# Substitutions in a minibinder against Vibrio citrate lyase holo-[acyl-carrier protein] synthase

The target was citrate lyase holo-[acyl-carrier protein] synthase from Vibrio.

Target sequence: MHSGPKVSLQQLLDCKEQRAFRQREWISIHSLPLISLSINMVGNIKRNELSSRAFHAGYKAIIDDCLSVDLPIVAVEKTVSATGYEALLAVNSSSYSDLKYAMVNIEDTHPLGRLLDIDVIDLNGKPISRDTLNLPRRRCFVCQQEAKICARNRSHSLHELLNKMTEIIHESYPNV

Starting binder sequence: MMSYILRGRWVELYVGGKLLLIAYIPERIPITERSIRRALKEELDEILYYYGASDEQAEEVYEALRRAQ

Structure prediction before any mutation:
Amino acid sequence: MHSGPKVSLQQLLDCKEQRAFRQREWISIHSLPLISLSINMVGNIKRNELSSRAFHAGYKAIIDDCLSVDLPIVAVEKTVSATGYEALLAVNSSSYSDLKYAMVNIEDTHPLGRLLDIDVIDLNGKPISRDTLNLPRRRCFVCQQEAKICARNRSHSLHELLNKMTEIIHESYPNV
Amino acid sequence: MMSYILRGRWVELYVGGKLLLIAYIPERIPITERSIRRALKEELDEILYYYGASDEQAEEVYEALRRAQ
Repeated sequence: MHSGPKVSLQQLLDCKEQRAFRQREWISIHSLPLISLSINMVGNIKRNELSSRAFHAGYKAIIDDCLSVDLPIVAVEKTVSATGYEALLAVNSSSYSDLKYAMVNIEDTHPLGRLLDIDVIDLNGKPISRDTLNLPRRRCFVCQQEAKICARNRSHSLHELLNKMTEIIHESYPNV
Repeated sequence: MMSYILRGRWVELYVGGKLLLIAYIPERIPITERSIRRALKEELDEILYYYGASDEQAEEVYEALRRAQ
């Protein structure tokens, strides 16, 4: 369940740089806002059964949401590497704020939503923040305080975080 | 090694000349060197926490941020 390739901190930082580069590339190519999906997988093993299950659930939720409101998806890229699962989608949306609200709704209401990191990227390559839309900040999936507060304070051990992720996934999909 | 560029209320953090992350300074907060570094640190806090970085690893990153220009 938790086994997979180990990554260094430097590999994780390089992955984030590559993600930012691809986002800028896609803005140049498509001139459309982007949805960027990644998984809040904890520890130095980013590609495993937990992140795979969370990714596929999150990806399906995004696709289903776009289909339900007849929102054209122009391009999709899924990436699987040692640093985990990612998806990038270019979406023909005329309202960046409406798109962000929809993605926040997935994060806040989907059974696995707390494990998802779904960014909406505007035409300038900038993420749209919950703060600019006057939405509550993301909550810690262990204690329900703001995630950024728990990160600043290092509130939960890696073991606690992994156990809670496992519980969230198993409780949502016990017989899959 | 780390450097940053301010573009409006967005701060871009670079490592080795490559963009690592972008942070936002909320409208209610004045743009100063302190608020810029605070916004960048807030983003790094999450990366280090979810990675499970040791105190030593985290301090190395924070020290690099303090030296960034």

All structures and changes in binding were computed by a model assessing predicted interfaces, and none was measured.

## Arginine in place of Ile22

With arginine in place of Ile22, on the binder's third strand, predicted affinity roughly matched that of the starting design. The isoleucine had rested against target Lys126, whereas the arginine lay near the like charge of target Arg24. Binder Glu12 lost its salt bridges, but new ones joined binder Lys18 and Glu27 to target Asp14 and Lys126, respectively, perhaps in compensation. The starting design remained the current lead.

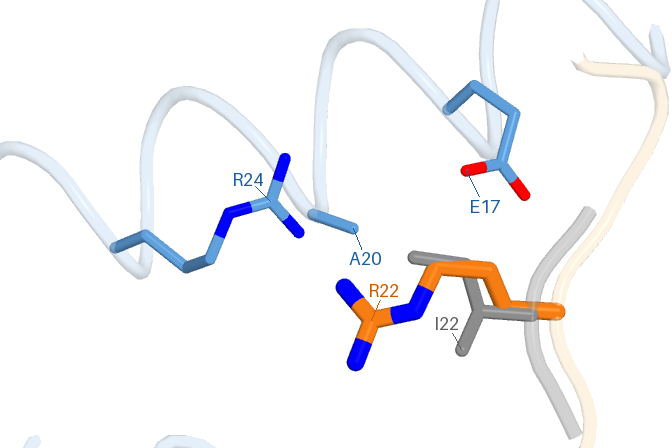
Arginine (orange) in place of Ile22 (gray), with target Glu17, Ala20 and Arg24 in blue and the old binder superposed on the new pose. Dashes in these pictures mark polar contacts in a single prediction; some don't hold up in repeat predictions, and the text doesn't count them.

## Aspartate in place of Ile47

Aspartate in place of Ile47, in the first helix, was predicted to give an inferior binder. The isoleucine had packed against target Leu13 and Lys16; the aspartate made only a salt bridge to Lys16, and several strand contacts disappeared. An ion pair probably could not repay the loss of a well-fitted nonpolar side chain, and Ile47 stayed.

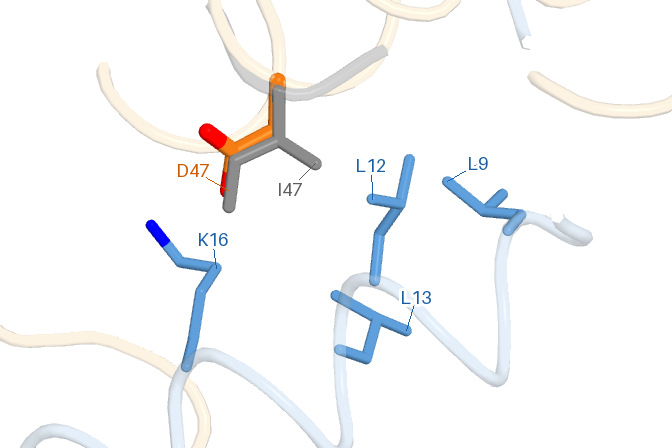
Aspartate in place of Ile47, with target Leu9, Leu12, Leu13 and Lys16.

## Arginine in place of Trp10

Arginine in place of Trp10, on the second strand, left modelled binding essentially untouched. Ring packing against target Lys126 and Pro127 gave way to a positive charge near target Arg24, and binder Glu12 again lost its salt bridges. Gains elsewhere, including a hydrogen bond from binder Tyr24 to the backbone of target Gly125, may have offset this. The substitution was not kept.

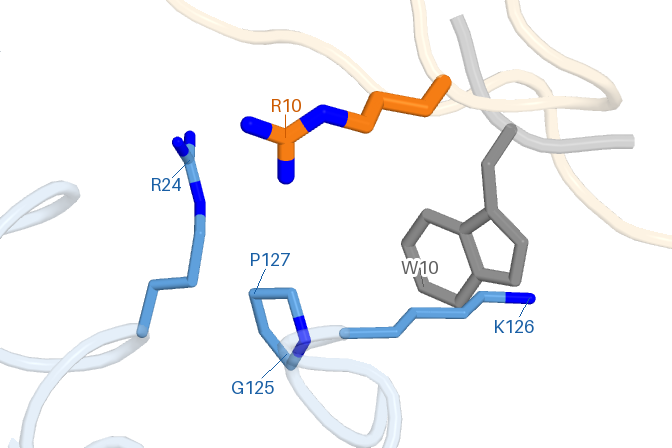
Arginine in place of Trp10, with target Arg24, Gly125, Lys126 and Pro127.

## Lysine in place of Arg7

Lysine in place of Arg7, on the first strand, came out as a better binder in the prediction. The arginine had only grazed target Lys126, and the lysine sat near target Arg24, hardly an attractive pairing. Binder Ile22 gained packing against target Pro127, so the sheet may have settled more snugly, but the lysine's own contacts did not explain the gain. This design became the current lead.

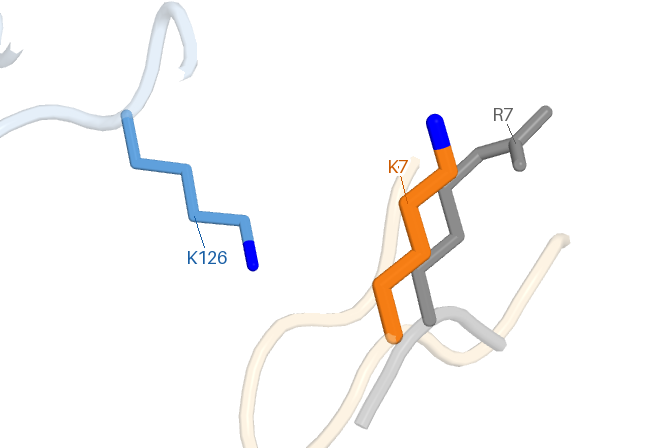
Lysine in place of Arg7, with target Lys126.

## Isoleucine in place of Arg38

The computed effect of isoleucine in place of Arg38, in the first helix, was unfavorable. The arginine had been close to target Arg152, and the isoleucine found no consistent partner. Removing a like charge should, if anything, have helped, so the contacts did not account for the result. Arg38 was retained.

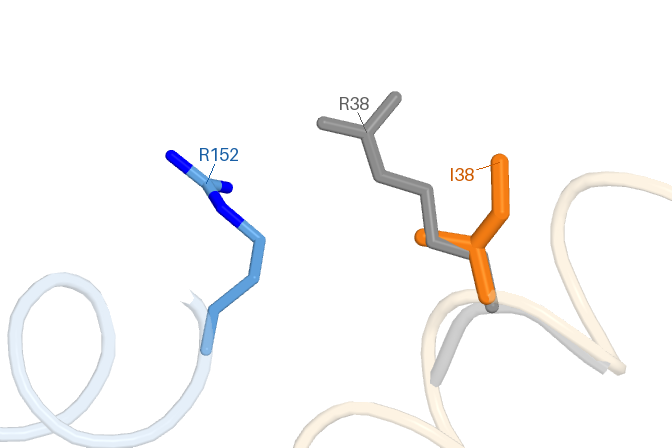
Isoleucine in place of Arg38, with target Arg152.

## Arginine in place of Leu19

Arginine in place of Leu19, on the third strand, severely impaired predicted binding. The leucine had lain against Ala20 and Arg24 on a target helix. The arginine gave up that packing and brought its charge near Arg24, while neighboring binder Leu20 lost touch with target Glu17. This patch seemed to suit a compact hydrophobic side chain, and the current lead kept its leucine.

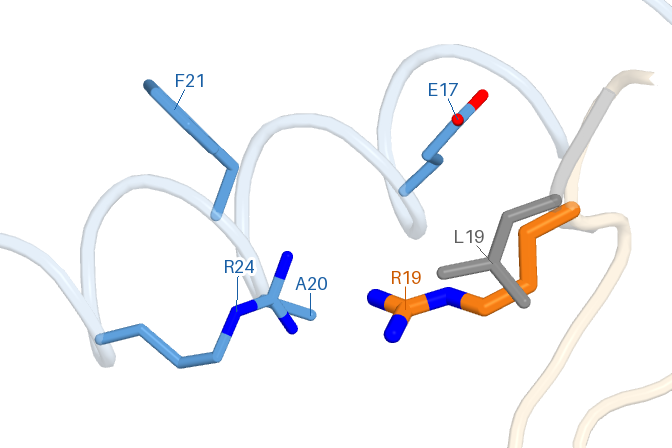
Arginine in place of Leu19, with target Glu17, Ala20, Phe21 and Arg24 and the old binder superposed on the new pose.

## Aspartate in place of Ser54

With aspartate in place of Ser54, predicted affinity was level with the current lead. Sitting in the loop between the binder's helices, both residues merely brushed target Arg154, and the added carboxylate formed no salt bridge. Serine stayed.

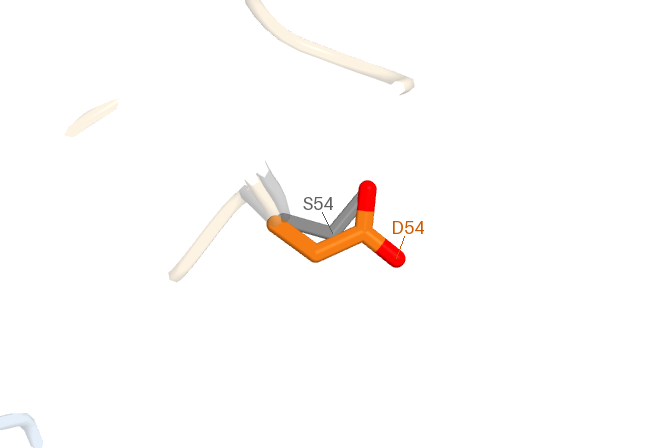
Aspartate in place of Ser54, with no target residue near enough to be drawn.

## Aspartate in place of Glu42

Aspartate in place of Glu42, in the first helix, was predicted to make a superior binder. In the current lead, the glutamate had made only glancing contact with target Arg137 and Lys148. The aspartate packed against Lys148 and formed a salt bridge with target Arg152. A side chain shorter by one methylene apparently fitted this basic patch better, and it was carried forward alongside Lys7.

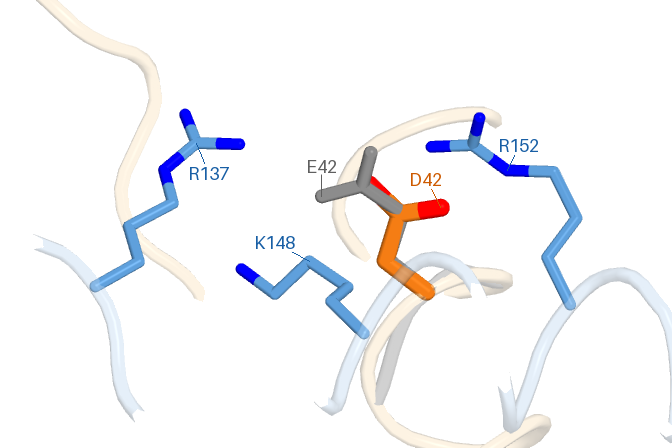
Aspartate in place of Glu42, with target Arg137, Lys148 and Arg152.

## Phenylalanine in place of Leu21

Phenylalanine in place of Leu21 left expected binding about where it was. Although its neighbors on the third strand met the target, neither residue at this position did so steadily, consistent with the way side chains alternate between the faces of a sheet. The current lead was unchanged.

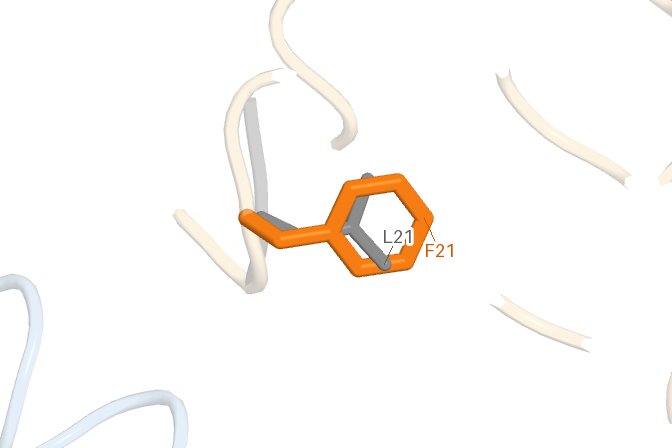
Phenylalanine in place of Leu21, with no target residue close enough to show.

## Glutamate in place of Asp55

Glutamate in place of Asp55, in the second helix, was modelled as a neutral change. The aspartate's salt bridge to target Arg154 disappeared with nothing to replace it, as did the bridge from binder Asp42 to target Arg152. Neither ion pair therefore seemed essential, a reason not to credit the earlier gain from Asp42 to its salt bridge alone. Asp55 was kept.

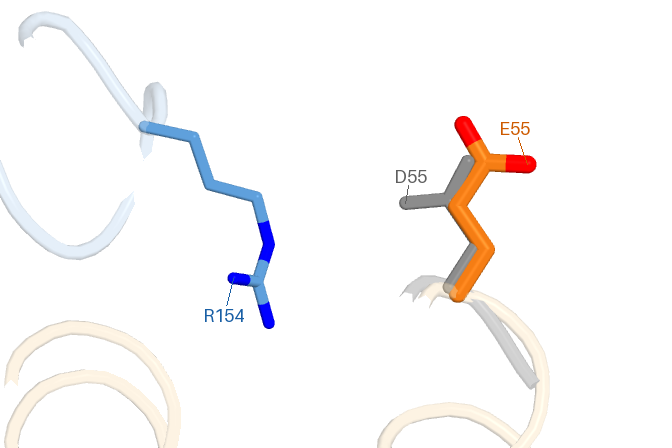
Glutamate in place of Asp55, with target Arg154.

## Leucine in place of Ile47

The predicted effect of leucine in place of Ile47 was strongly unfavorable. In the current lead, this helical isoleucine leaned on target Lys16; the leucine met target Leu9 and Leu13 instead. Contacts shifted elsewhere too, with binder Glu12 losing its salt bridge to target Arg24. Since both aspartate and an equally hydrophobic isomer fared worse, the position probably depended on isoleucine's beta-branched shape. Ile47 again stayed.

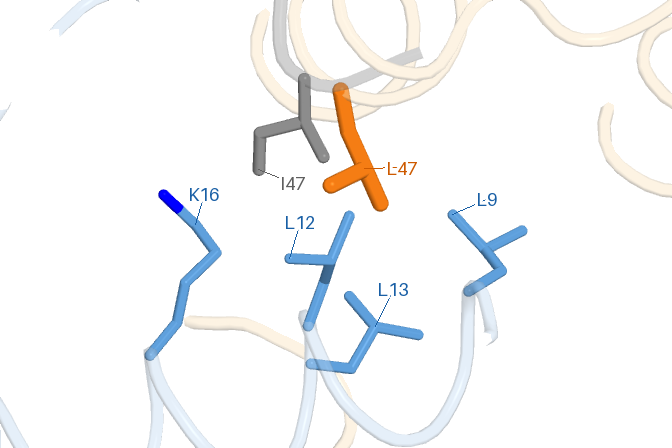
Leucine in place of Ile47, with target Leu9, Leu12, Leu13 and Lys16.

## Lysine in place of Leu19

Lysine in place of Leu19 greatly weakened computed binding. The lysine lay against target Glu17, abandoning the leucine's contacts with target Ala20 and Arg24, and new salt bridges from binder Lys18 and Glu27 did not rescue the design. As with arginine, the likely cost was exchanging nonpolar packing for a long cationic side chain. The substitution was dropped.

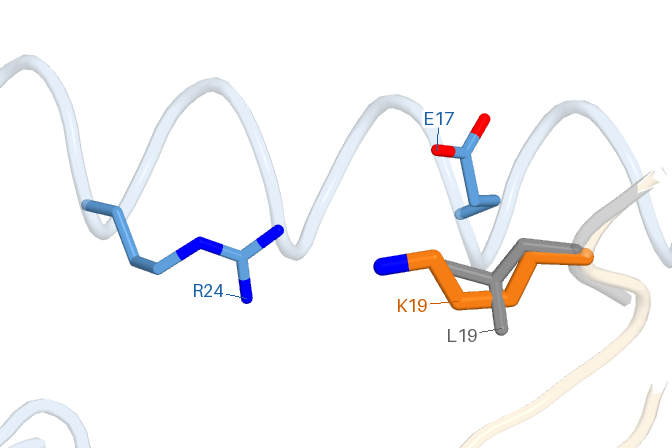
Lysine in place of Leu19, with target Glu17 and Arg24 and the old binder superposed on the new pose.

## Isoleucine in place of Ala58

With isoleucine in place of Ala58, in the second helix, modelled affinity was about equal to the current lead's. The larger side chain packed against target Arg154, which alanine had scarcely reached, and binder Gln57 picked up target Leu9. These added contacts apparently contributed little, and alanine remained.

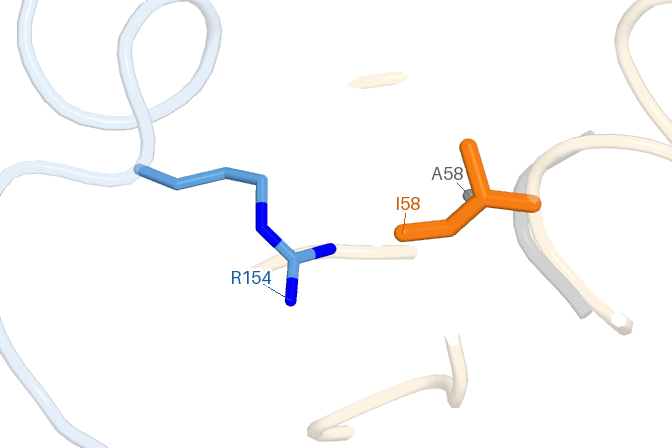
Isoleucine in place of Ala58, with target Arg154.

## Tryptophan in place of Ala53

Tryptophan in place of Ala53, in the loop between the helices, gave a far inferior binder in the prediction. The alanine had lightly touched target Arg154, whereas the indole lay on target Leu9. Over on the sheet, binder Trp10 lost target Lys126 and binder Glu12 lost target Arg24, suggesting that accommodating the bulky ring disturbed the binder's overall seating. Ala53 was retained.

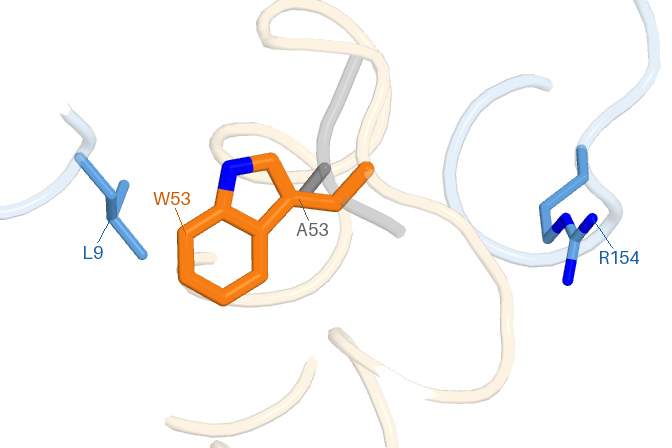
Tryptophan in place of Ala53, with target Leu9 and Arg154.

## Glutamine in place of Tyr51

Glutamine in place of Tyr51, late in the first helix, badly compromised predicted binding. The tyrosine had nestled among target Val7, Ser8, Leu9, Leu12 and Asn44, hydrogen bonding to the backbone of Val7 and Leu9. Glutamine kept the Val7 bond and touched both leucines, and it added a hydrogen bond to target Lys46, but it lost the Leu9 bond and the remaining packing. A flexible amide presumably could not fill the site as the ring had, and Tyr51 stayed.

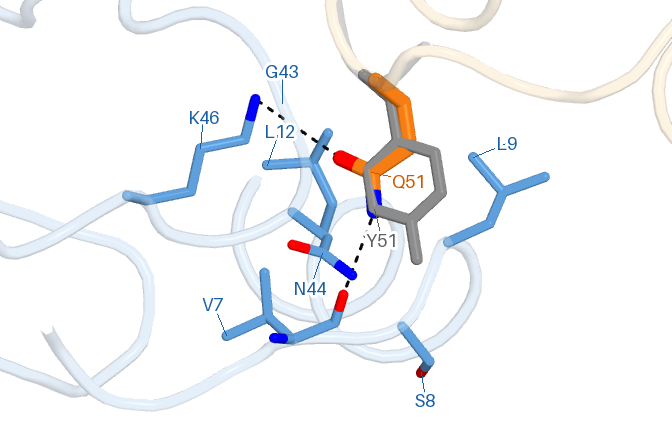
Glutamine in place of Tyr51, with target Val7, Ser8, Leu9, Leu12, Gly43, Asn44 and Lys46.

## Arginine in place of Val15

Arginine in place of Val15, on the second strand, was computed to be a better binder. Valine had hardly reached target Glu17. The arginine extended along the target helix, packing against Leu13 and Glu17, hydrogen bonding to Gln10 and forming salt bridges with Asp14 and Glu17. Its length and charge plausibly complemented this acidic face, and the design became the current lead.

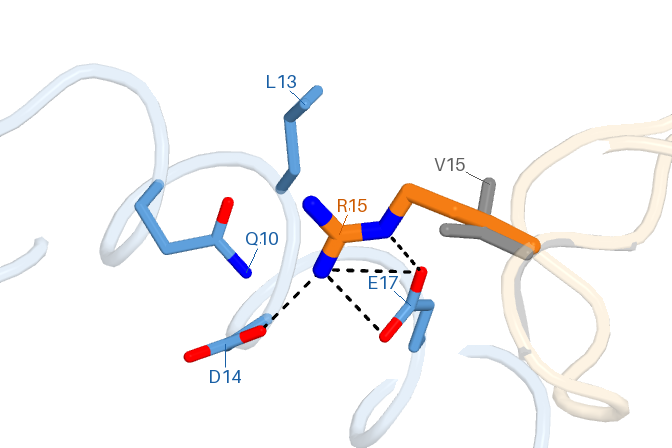
Arginine in place of Val15, with target Gln10, Leu13, Asp14 and Glu17.

## Arginine in place of Lys18

The predicted effect of arginine in place of Lys18, on the third strand, was negligible. It preserved the lysine's packing against target Glu17 and added a salt bridge to it, while the backbone of binder Ala53 gained a hydrogen bond to target Arg154. With binder Arg15 already engaging Glu17, another partner may have had little to offer. Lysine was kept.

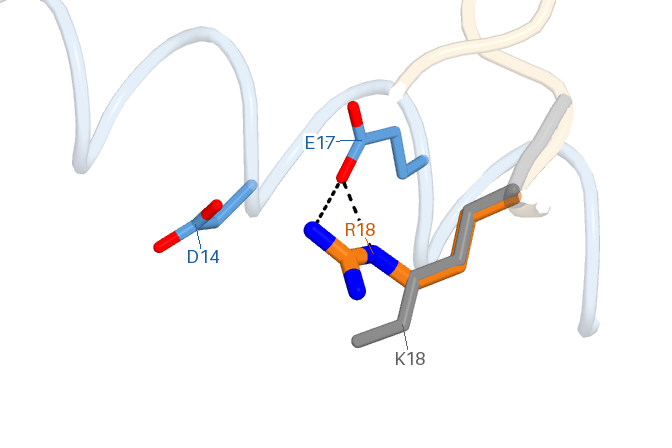
Arginine in place of Lys18, with target Asp14 and Glu17.

## The final design: Lys7, Arg15 and Asp42

The best design carried lysine in place of Arg7, arginine in place of Val15 and aspartate in place of Glu42. It was predicted to bind far better than the starting design, and its interface was modelled with confidence.

Final binder sequence: MMSYILKGRWVELYRGGKLLLIAYIPERIPITERSIRRALKDELDEILYYYGASDEQAEEVYEALRRAQ

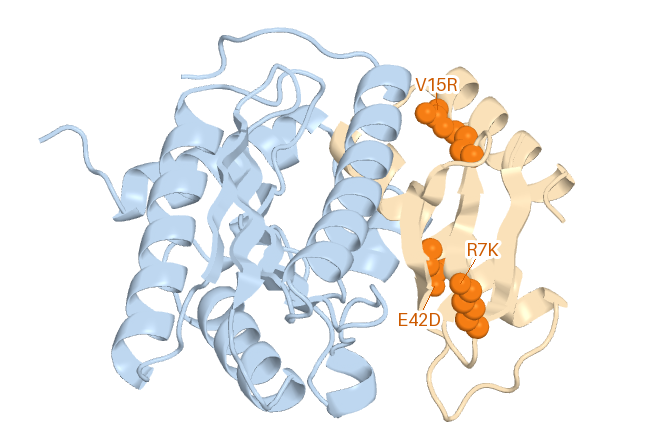
The final complex, with the target in pale blue, the binder in pale orange and the side chains that differ from the start as orange spheres.

## What the predictions favored

On the binder's first helix, the predictions favored closely fitted side chains: tyrosine at 51, combining ring packing with hydrogen bonds to the target backbone, and isoleucine at 47 against target Lys16. Binder Tyr49 and Tyr50 also packed and hydrogen bonded to the target, but were never varied. On the sheet, the preference was for nonpolar leucine at 19, over target Ala20 and Arg24.

Charged residues were favored where their length suited the site, with arginine at binder position 15 reaching target Asp14 and Glu17, and aspartate at 42 beside target Lys148 and Arg152. Lysine at binder position 7 and arginine at 38 were also preferred, for reasons the contacts left unclear. The substitutions tried at binder positions 10, 18, 21, 22, 54, 55 and 58 made little difference, even when salt bridges came or went.

The binder substitutions to avoid, by these predictions, were a positive charge at 19, isoleucine at 38, aspartate or even leucine at 47, glutamine for the ring at 51 and a bulky tryptophan at 53.